Researcher: A tryptophan sits on a strand at this site of our target, a bacterial DUF4365 domain-containing protein.

The target sequence is: MSDQLIEESGMTFGPYPSDLCFYIEKSETYRHIRKKIKIAEFLLLRKKPEKTAIWVIEAKSSSPKEENRQNFDDFIAEIREKFVNAFSLGWSCCLGRHLIAEGELPEDFKDLDLARSDVRFILVINGHRDSWLPPLQDALNIAMNSTVRTWAFAPASVAVINDKMARQHGLICPE

The starting minibinder, 64 residues long, is: MSLKEKVYIESKIVNFLRSFYSKLVLKSIDDDDGVSLMEFVKSQHEYFKSKLNKLEKEYKKEQQ

Backbone model:
């Protein structure tokens, strides 16, 4: 069983069992369709006794401050677009709608019980101060609300964290 | 209490609730157990945000 490391935005994500991690942004499936389609970095399966969650991960090295309103709003819209597109492509791959994906979709994604899976959208910002996260969290909750509600995802399905918190939750390789 | 002072106090409540919700999400990132509290805090945040918006409009009318 091989391990996956992902280098994005100055962070080393993983190591993850390769069967649980789909580096969708680097996939041939995405490369085939990507004309003007922005997508999040990777999908990670987090398995629990009762349930599996699909984590859609986006990584950034910075974000605009809330006071820089237009840039902040544009940033939130970009993150929403990346989340929704990564979720949509990943889900459609799991449904077998992309023949190219059969050779690269990890086996645990192929075995996934989609109807019983949770989905979470995680934005990780390298080096971001804890106190700068709440404005982003609030704005992204609002931007993702229609998706969360129409898919009946859990209320805490959108999270904004920094590299320290990501490391504490096992997403980033220990120092 | 002046309208300016009311706007200031309500903005502090809104900021606190926003920060509190963010902390609840972080503590529950792998866990579903805090859903009821998170939903309650989010609803309070929305309520006070609406209240603040109304107060800010009233304050702006007084300044004109």
């Amino acid at each position: 069983m091989s391990d996956q490391l992902i280098e994005e935005s100055g962070m080393t994500f993983g190591p993850y069992p390769s069967d649980l991690c789909f580096y969708i942004e680097k996939s041939e499936t995405y490369r085939h369709i990507r004309k003007k389609i922005k997508i999040a970095e990777f999908l990670l399966l987090r398995k629990k006794p009762e349930k599996t969650a699909i984590w859609v991960i986006e990584a950034k090295s910075s974000s605009p401050k809330e006071e820089n309103r237009q840039n902040f709003d544009d940033f939130i819209a970009e993150i929403r677009e990346k989340f929704v597109n990564a979720f949509s492509l990943g889900w459609s791959c799991c449904l077998g709608r992309h023949l190219i994906a059969e050779g690269e979709l990890p086996e645990d994604f192929k075995d996934l019980d989609l109807a019983r899976s949770d989905v979470r959208f995680i934005l990780v910002i390298n080096g971001h101060r804890d106190s700068w996260l709440p404005p982003l969290q609030d704005a992204l909750n609002i931007a993702m609300n229609s998706t969360v509600r129409t898919w009946a995802f859990a209320p805490a399905s959108v999270a904004v964290i920094n590299d320290k918190m990501a490391r504490q939750h096992g997403l980033i390789c220990p120092e | 209490m002046s309208l300016k002072e009311k706007v200031y106090i309500e903005s502090k409540i809104v900021n606190f609730l926003r920060s509190f919700y963010s902390k609840l999400v972080l503590k529950s990132i792998d866990d579903d157990d805090g859903v009821s509290l998170m939903e309650f805090v989010k609803s309070q945040h929305e309520y006070f945000k609406s209240k603040l918006n109304k107060l800010e409009k009233e304050y702006k009318k007084e300044q004109q």

How do they meet?

Modeller: The loop between the binder's two helices lies against that tryptophan, Trp55. The first helix runs past target Pro134 and Gln137, and the second past target Pro155. All structures and binding changes here are computational predictions, not observations.

Researcher: The first trial combines L26P and I29K. Binder Leu26 rests on target Ile161 and Met165, and Ile29, in the loop, on Trp55, Ile122, Ile161 and His169. What happens?

Modeller: Predicted affinity is far lower, with no reliable placement on the target. Proline may disrupt the first helix, while lysine brings charge into a largely hydrophobic patch.

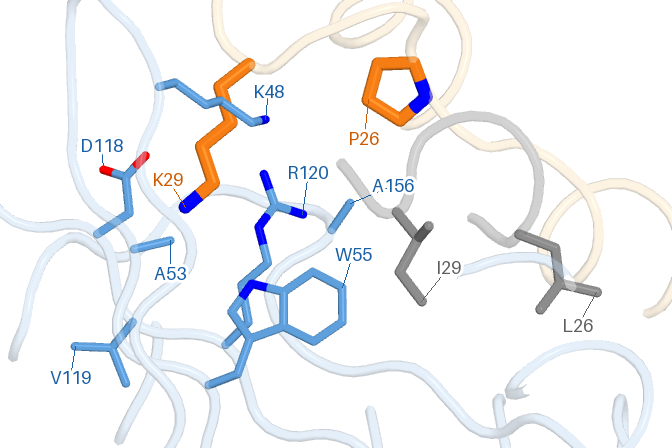
I29K and L26P overlaid on the earlier pose, with old side chains gray, new ones orange, and target residues, including Trp55 and Arg120, blue. Throughout, dashed lines are the polar contacts of just the one model drawn; the discussion ignores those that don't recur across predictions.

Researcher: What about S22I, where the first helix's serine touches target Pro134 and Gln137?

Modeller: It ranks far lower, and its position is uncertain. A side chain that branches so near the backbone may fit poorly here.

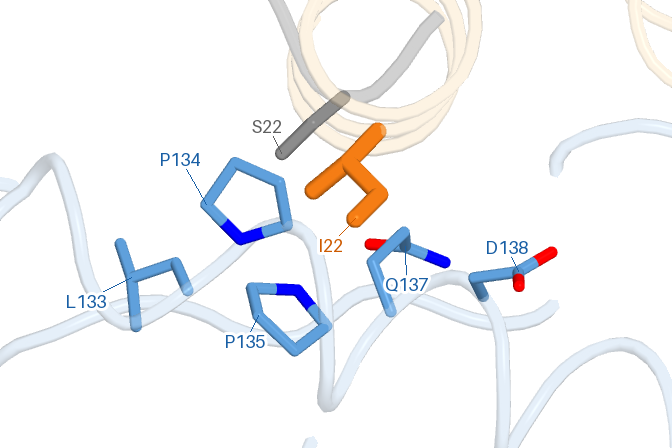
S22I overlaid on the earlier pose, beside target Pro134 and Gln137.

Researcher: Next come R18Y and K42N. Binder Arg18 forms a salt bridge with target Glu66 and touches Pro134, Pro135 and Asp138; binder Lys42 has no steady partner.

Modeller: A large predicted loss, without a dependable pose. Removing the salt bridge is a plausible cause, though neither change is isolated.

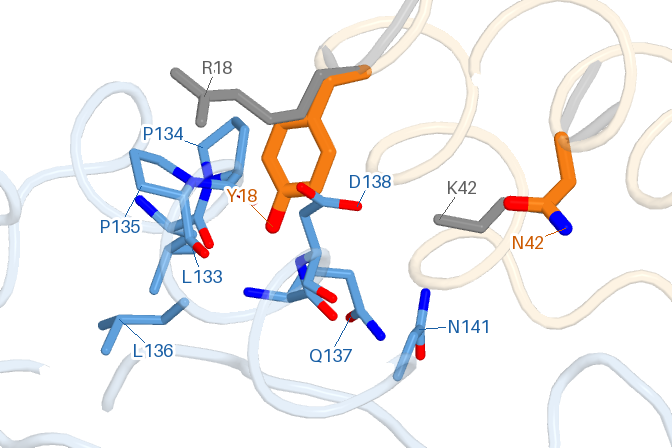
R18Y and K42N overlaid on the earlier pose, near target Pro134, Pro135 and Asp138.

Researcher: And V7I, at a first-helix valine with no lasting target contact?

Modeller: Predicted affinity is essentially unchanged. Isoleucine finds no partner either, and the change is not kept.

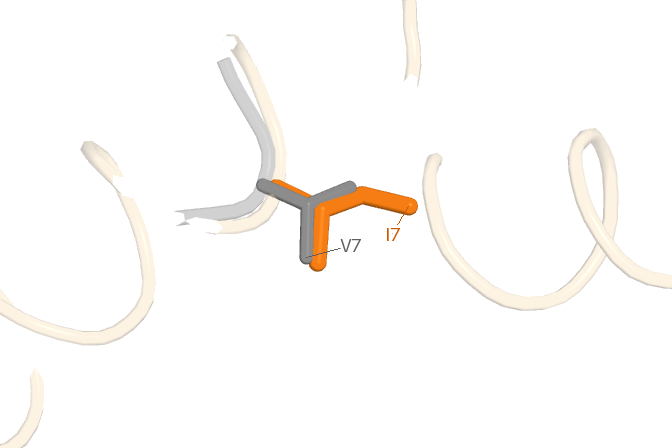
V7I, with no target residue close enough to draw.

Researcher: What does I29K do alone? Besides lying against target Trp55 and its neighbours, the isoleucine makes a backbone hydrogen bond to Arg120.

Modeller: It ranks far lower, with no trustworthy placement. Lysine is enough for that without the proline, probably because burying its charge is costly.

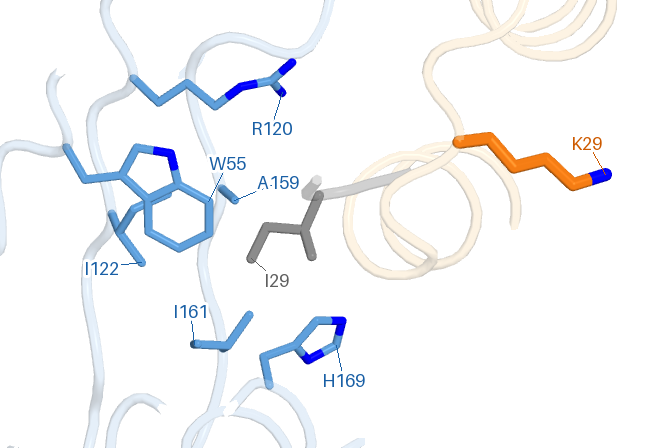
I29K overlaid on the earlier pose, among target Trp55, Ile122 and Ile161.

Researcher: V35I enlarges a second-helix valine resting on target Pro155. Does that matter?

Modeller: It ranks about level, so valine stays. Isoleucine touches the same proline, and its extra carbon apparently adds little.

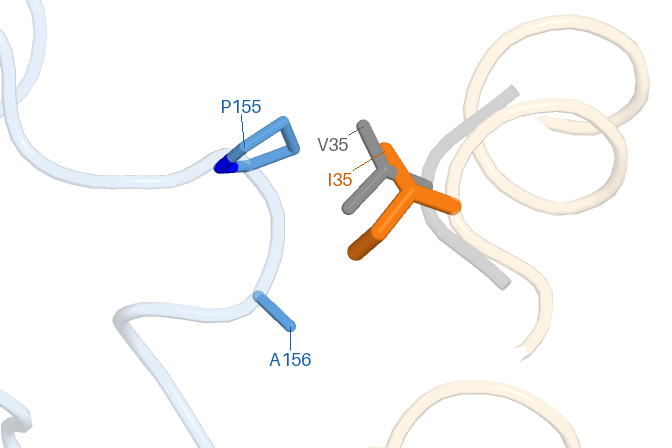
V35I beside target Pro155 and Ala156.

Researcher: Now I29F, D30G, D32M and M38R. Binder Ile29 occupies the Trp55 patch, Asp30 and Asp32 pair with target Arg46 and Arg120 respectively, and Met38 touches target Ala156.

Modeller: Predicted affinity is much lower, and no clear pose emerges. Both loop salt bridges become impossible and phenylalanine may crowd the patch, but these effects cannot be separated.

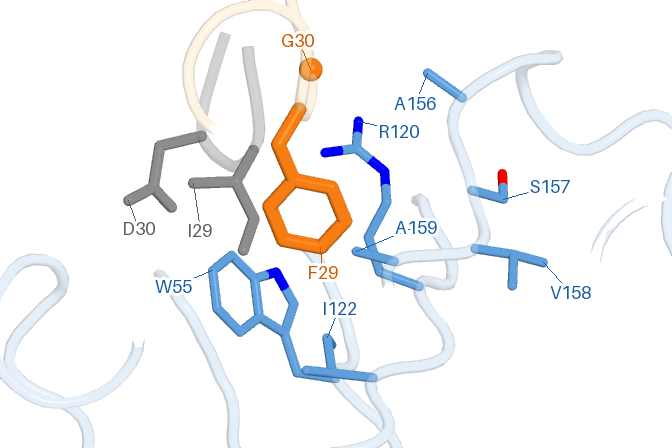
I29F and D30G near target Trp55, Arg120 and Ile122.

Researcher: What about Y21F with I29V? Binder Tyr21 lies against target Gln137, and Ile29 against the Trp55 patch.

Modeller: The pair ranks far lower, with its placement unresolved. Valine may underfill the patch, or the tyrosine's hydroxyl may matter in this starting design.

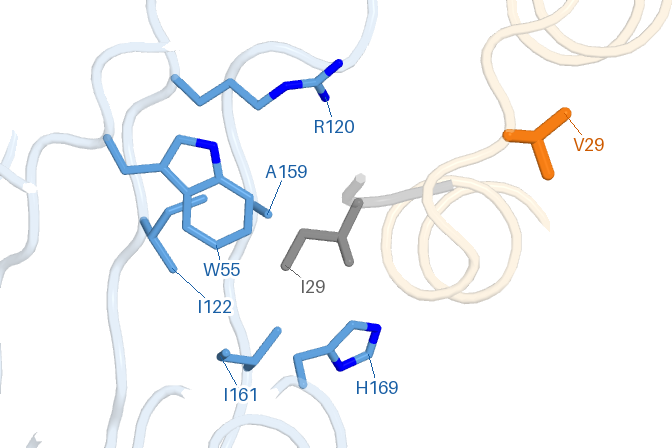
I29V overlaid on the earlier pose, among target Trp55, Ile122 and Ile161.

Researcher: And Y21D alone, replacing that first-helix ring beside target Gln137?

Modeller: The predicted loss is large, and the pose is unreliable. Aspartate is short, charged and a poor helix former, so it may weaken packing or the helix itself.

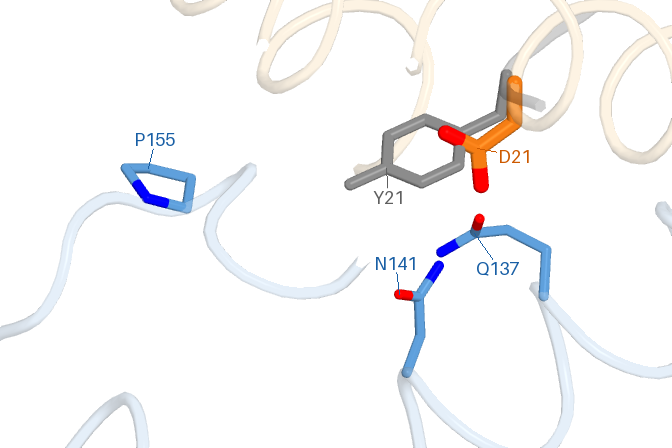
Y21D near target Gln137, Asn141 and Pro155.

Researcher: Take S19A, D30E, H45A and E46D. Binder Asp30 contacts target Arg46, Lys48 and Trp55. Ser19 grazes target Pro134, His45 grazes Asp138, and Glu46 has no steady partner.

Modeller: It ranks lower, and the binder shifts. Glu30 trades the Arg46 salt bridge for a hydrogen bond to target His169. Ala19 touches target Asp130, Ala45 has no stable contact, and Asp46 sits near the like-charged target Asp138. Binder Arg18 also loses Glu66, so poorer charge pairing may be responsible.

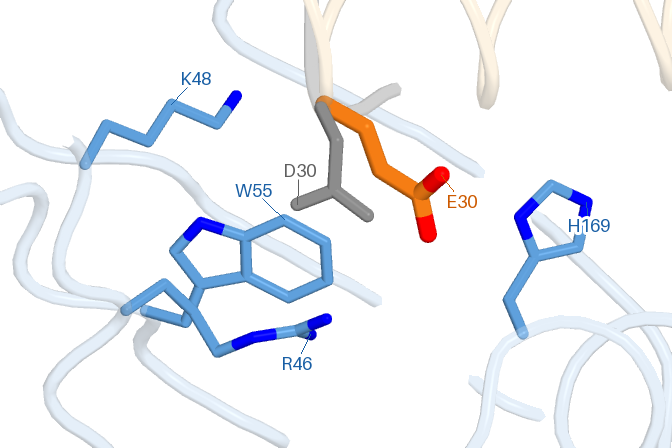
D30E among target Arg46, Lys48, Trp55 and His169.

Researcher: What happens with R18W and D32N? Binder Arg18, in the first helix, pairs with target Glu66, and Asp32, in the loop, with target Arg120.

Modeller: That combination ranks far lower, with no convincing placement. Giving up both salt bridges is the likely cost, though neither change is isolated.

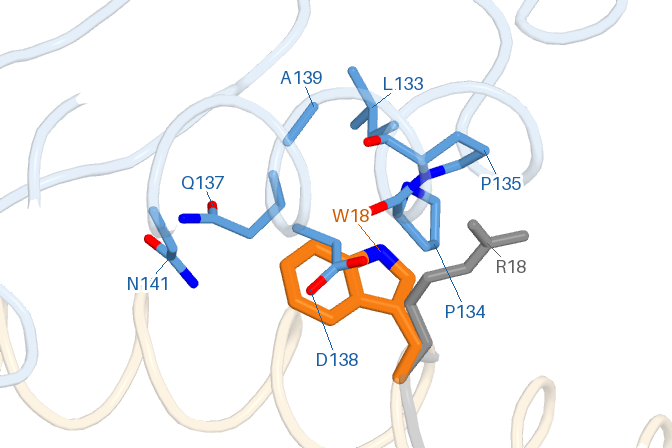
R18W overlaid on the earlier pose, near target Pro134, Pro135 and Asp138.

Researcher: How does S22N fare, at the serine against target Pro134 and Gln137?

Modeller: Predicted affinity is lower, so the start remains the working design. Asparagine hydrogen-bonds to the backbone of target Asp130, but the serine's packing goes, and binder Arg18 and Lys49 lose contact with Asp138. Those losses probably outweigh the new bond.

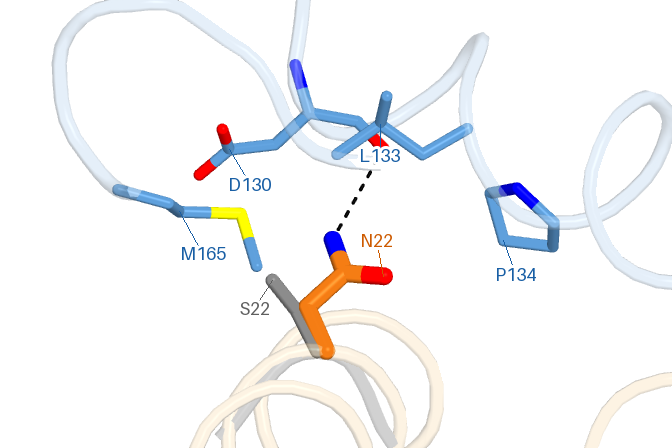
S22N near target Asp130 and Pro134, with the old binder overlaid on the new pose.

Researcher: And S22H, at the same serine beside target Pro134 and Gln137?

Modeller: A predicted gain, and this becomes the working design. Histidine keeps both contacts, adds target Leu133 and hydrogen-bonds to the backbone of Val160. Its flat, polar ring seems to combine packing and bonding as neither isoleucine nor asparagine does.

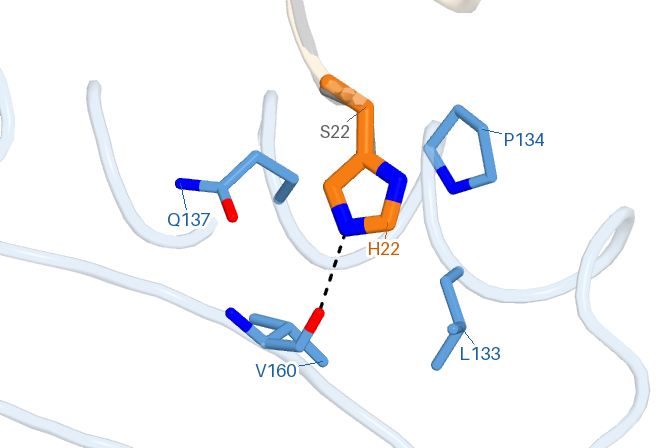
S22H among target Leu133, Pro134, Gln137 and Val160.

Researcher: Next are S28N, I29M, D31N and S36E. Binder Ile29 now touches target Trp55, Ile122, Ala159 and His169. Ser28 and Asp31 brush target Arg120, and Ser36 has no steady contact.

Modeller: Predicted affinity is higher, and all four are kept. Met29 retains those contacts and reaches target Ile161, perhaps through its flexibility. Asn28 gains a backbone hydrogen bond to target Arg120, and binder Leu26 one to His169. Asn31 and Glu36 add no contacts. No single change can take the credit.

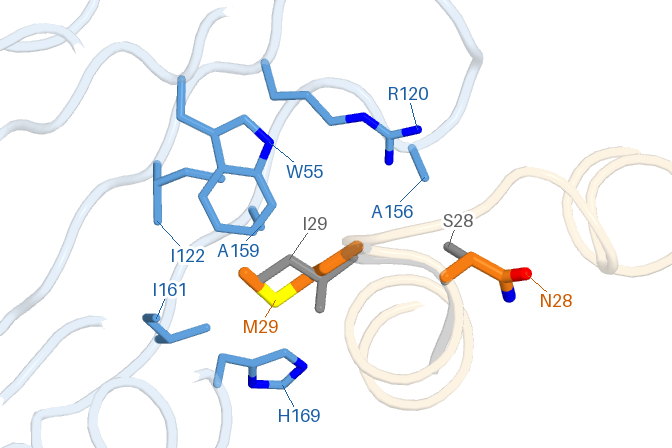
I29M and S28N near target Trp55, Arg120 and Ile161.

Researcher: What about Y21I and H45L? By now Tyr21 only skims target Asn141 and Pro155, and His45 skims Asp138.

Modeller: It ranks higher and becomes the working design. Both new side chains hardly reach the target, so their own contacts don't explain it. Elsewhere, binder Arg18 exchanges its proline contacts for a salt bridge with target Asp138, His22 reaches Met165, and Asn31 bonds to Arg120, while Leu26 loses its His169 bond. The predicted gain may be indirect.

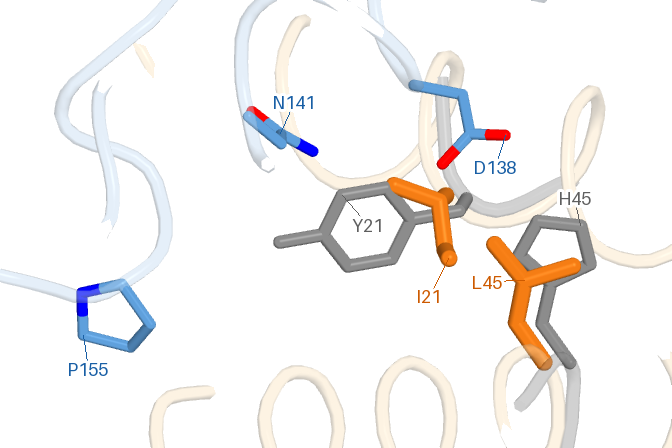
Y21I and H45L near target Asp138, Asn141 and Pro155.

Researcher: And L26I, D30W, V35F and L45H? Binder Leu26 touches target Met165, Asp30 pairs with Arg46, Val35 rests on Pro155, and Leu45 grazes Asp138.

Modeller: A large predicted loss. Trp30 lies against target Arg46, Lys48 and Trp55, Phe35 adds Ala154, and His45 stays marginal. But Ile26 loses Met165, and the salt bridges from binder positions 30 to Arg46 and 18 to Asp138 disappear. Added bulk apparently cannot replace them.

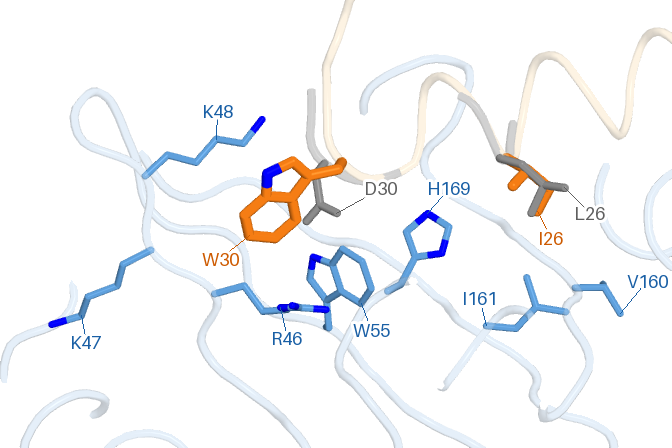
D30W and L26I near target Arg46, Trp55 and Ile161.

Researcher: Which design is best overall?

Modeller: The one carrying Y21I, S22H, S28N, I29M, D31N, S36E and H45L, whose predicted affinity is far higher than the start's.

Its sequence is: MSLKEKVYIESKIVNFLRSFIHKLVLKNMDNDDGVELMEFVKSQLEYFKSKLNKLEKEYKKEQQ

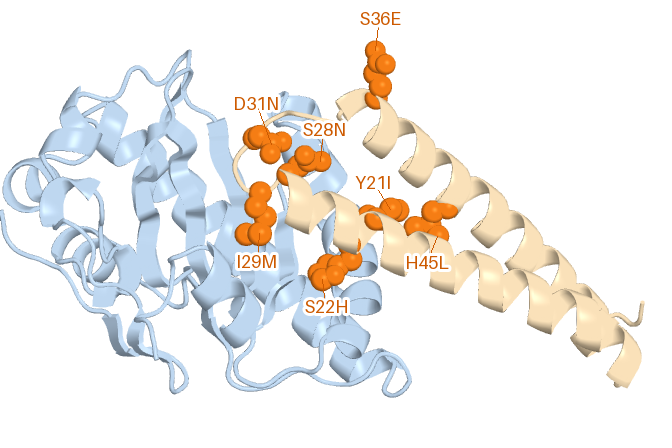
The final complex, with the target pale blue, the binder pale orange and side chains that differ from the start as orange spheres.

Researcher: What does this target want from a binder?

Modeller: The predictions favor methionine or isoleucine at binder position 29, against target Trp55 and Ile122, and histidine at 22, reaching the Val160 backbone. Around these they favor complementary charges: binder Arg18 with target Glu66 and Asp138, Asp30 with Arg46, Asp32 with Arg120, and Lys49 with Asp138. Binder Val25, Leu26 and Val35 supply hydrophobic packing, while positions 28, 29 and 31 make backbone hydrogen bonds to target Arg120.

They disfavor lysine at 29, aspartate at 21, and isoleucine or asparagine at 22. Replacing the salt-bridging residues also looks costly, though that evidence comes only from combined changes.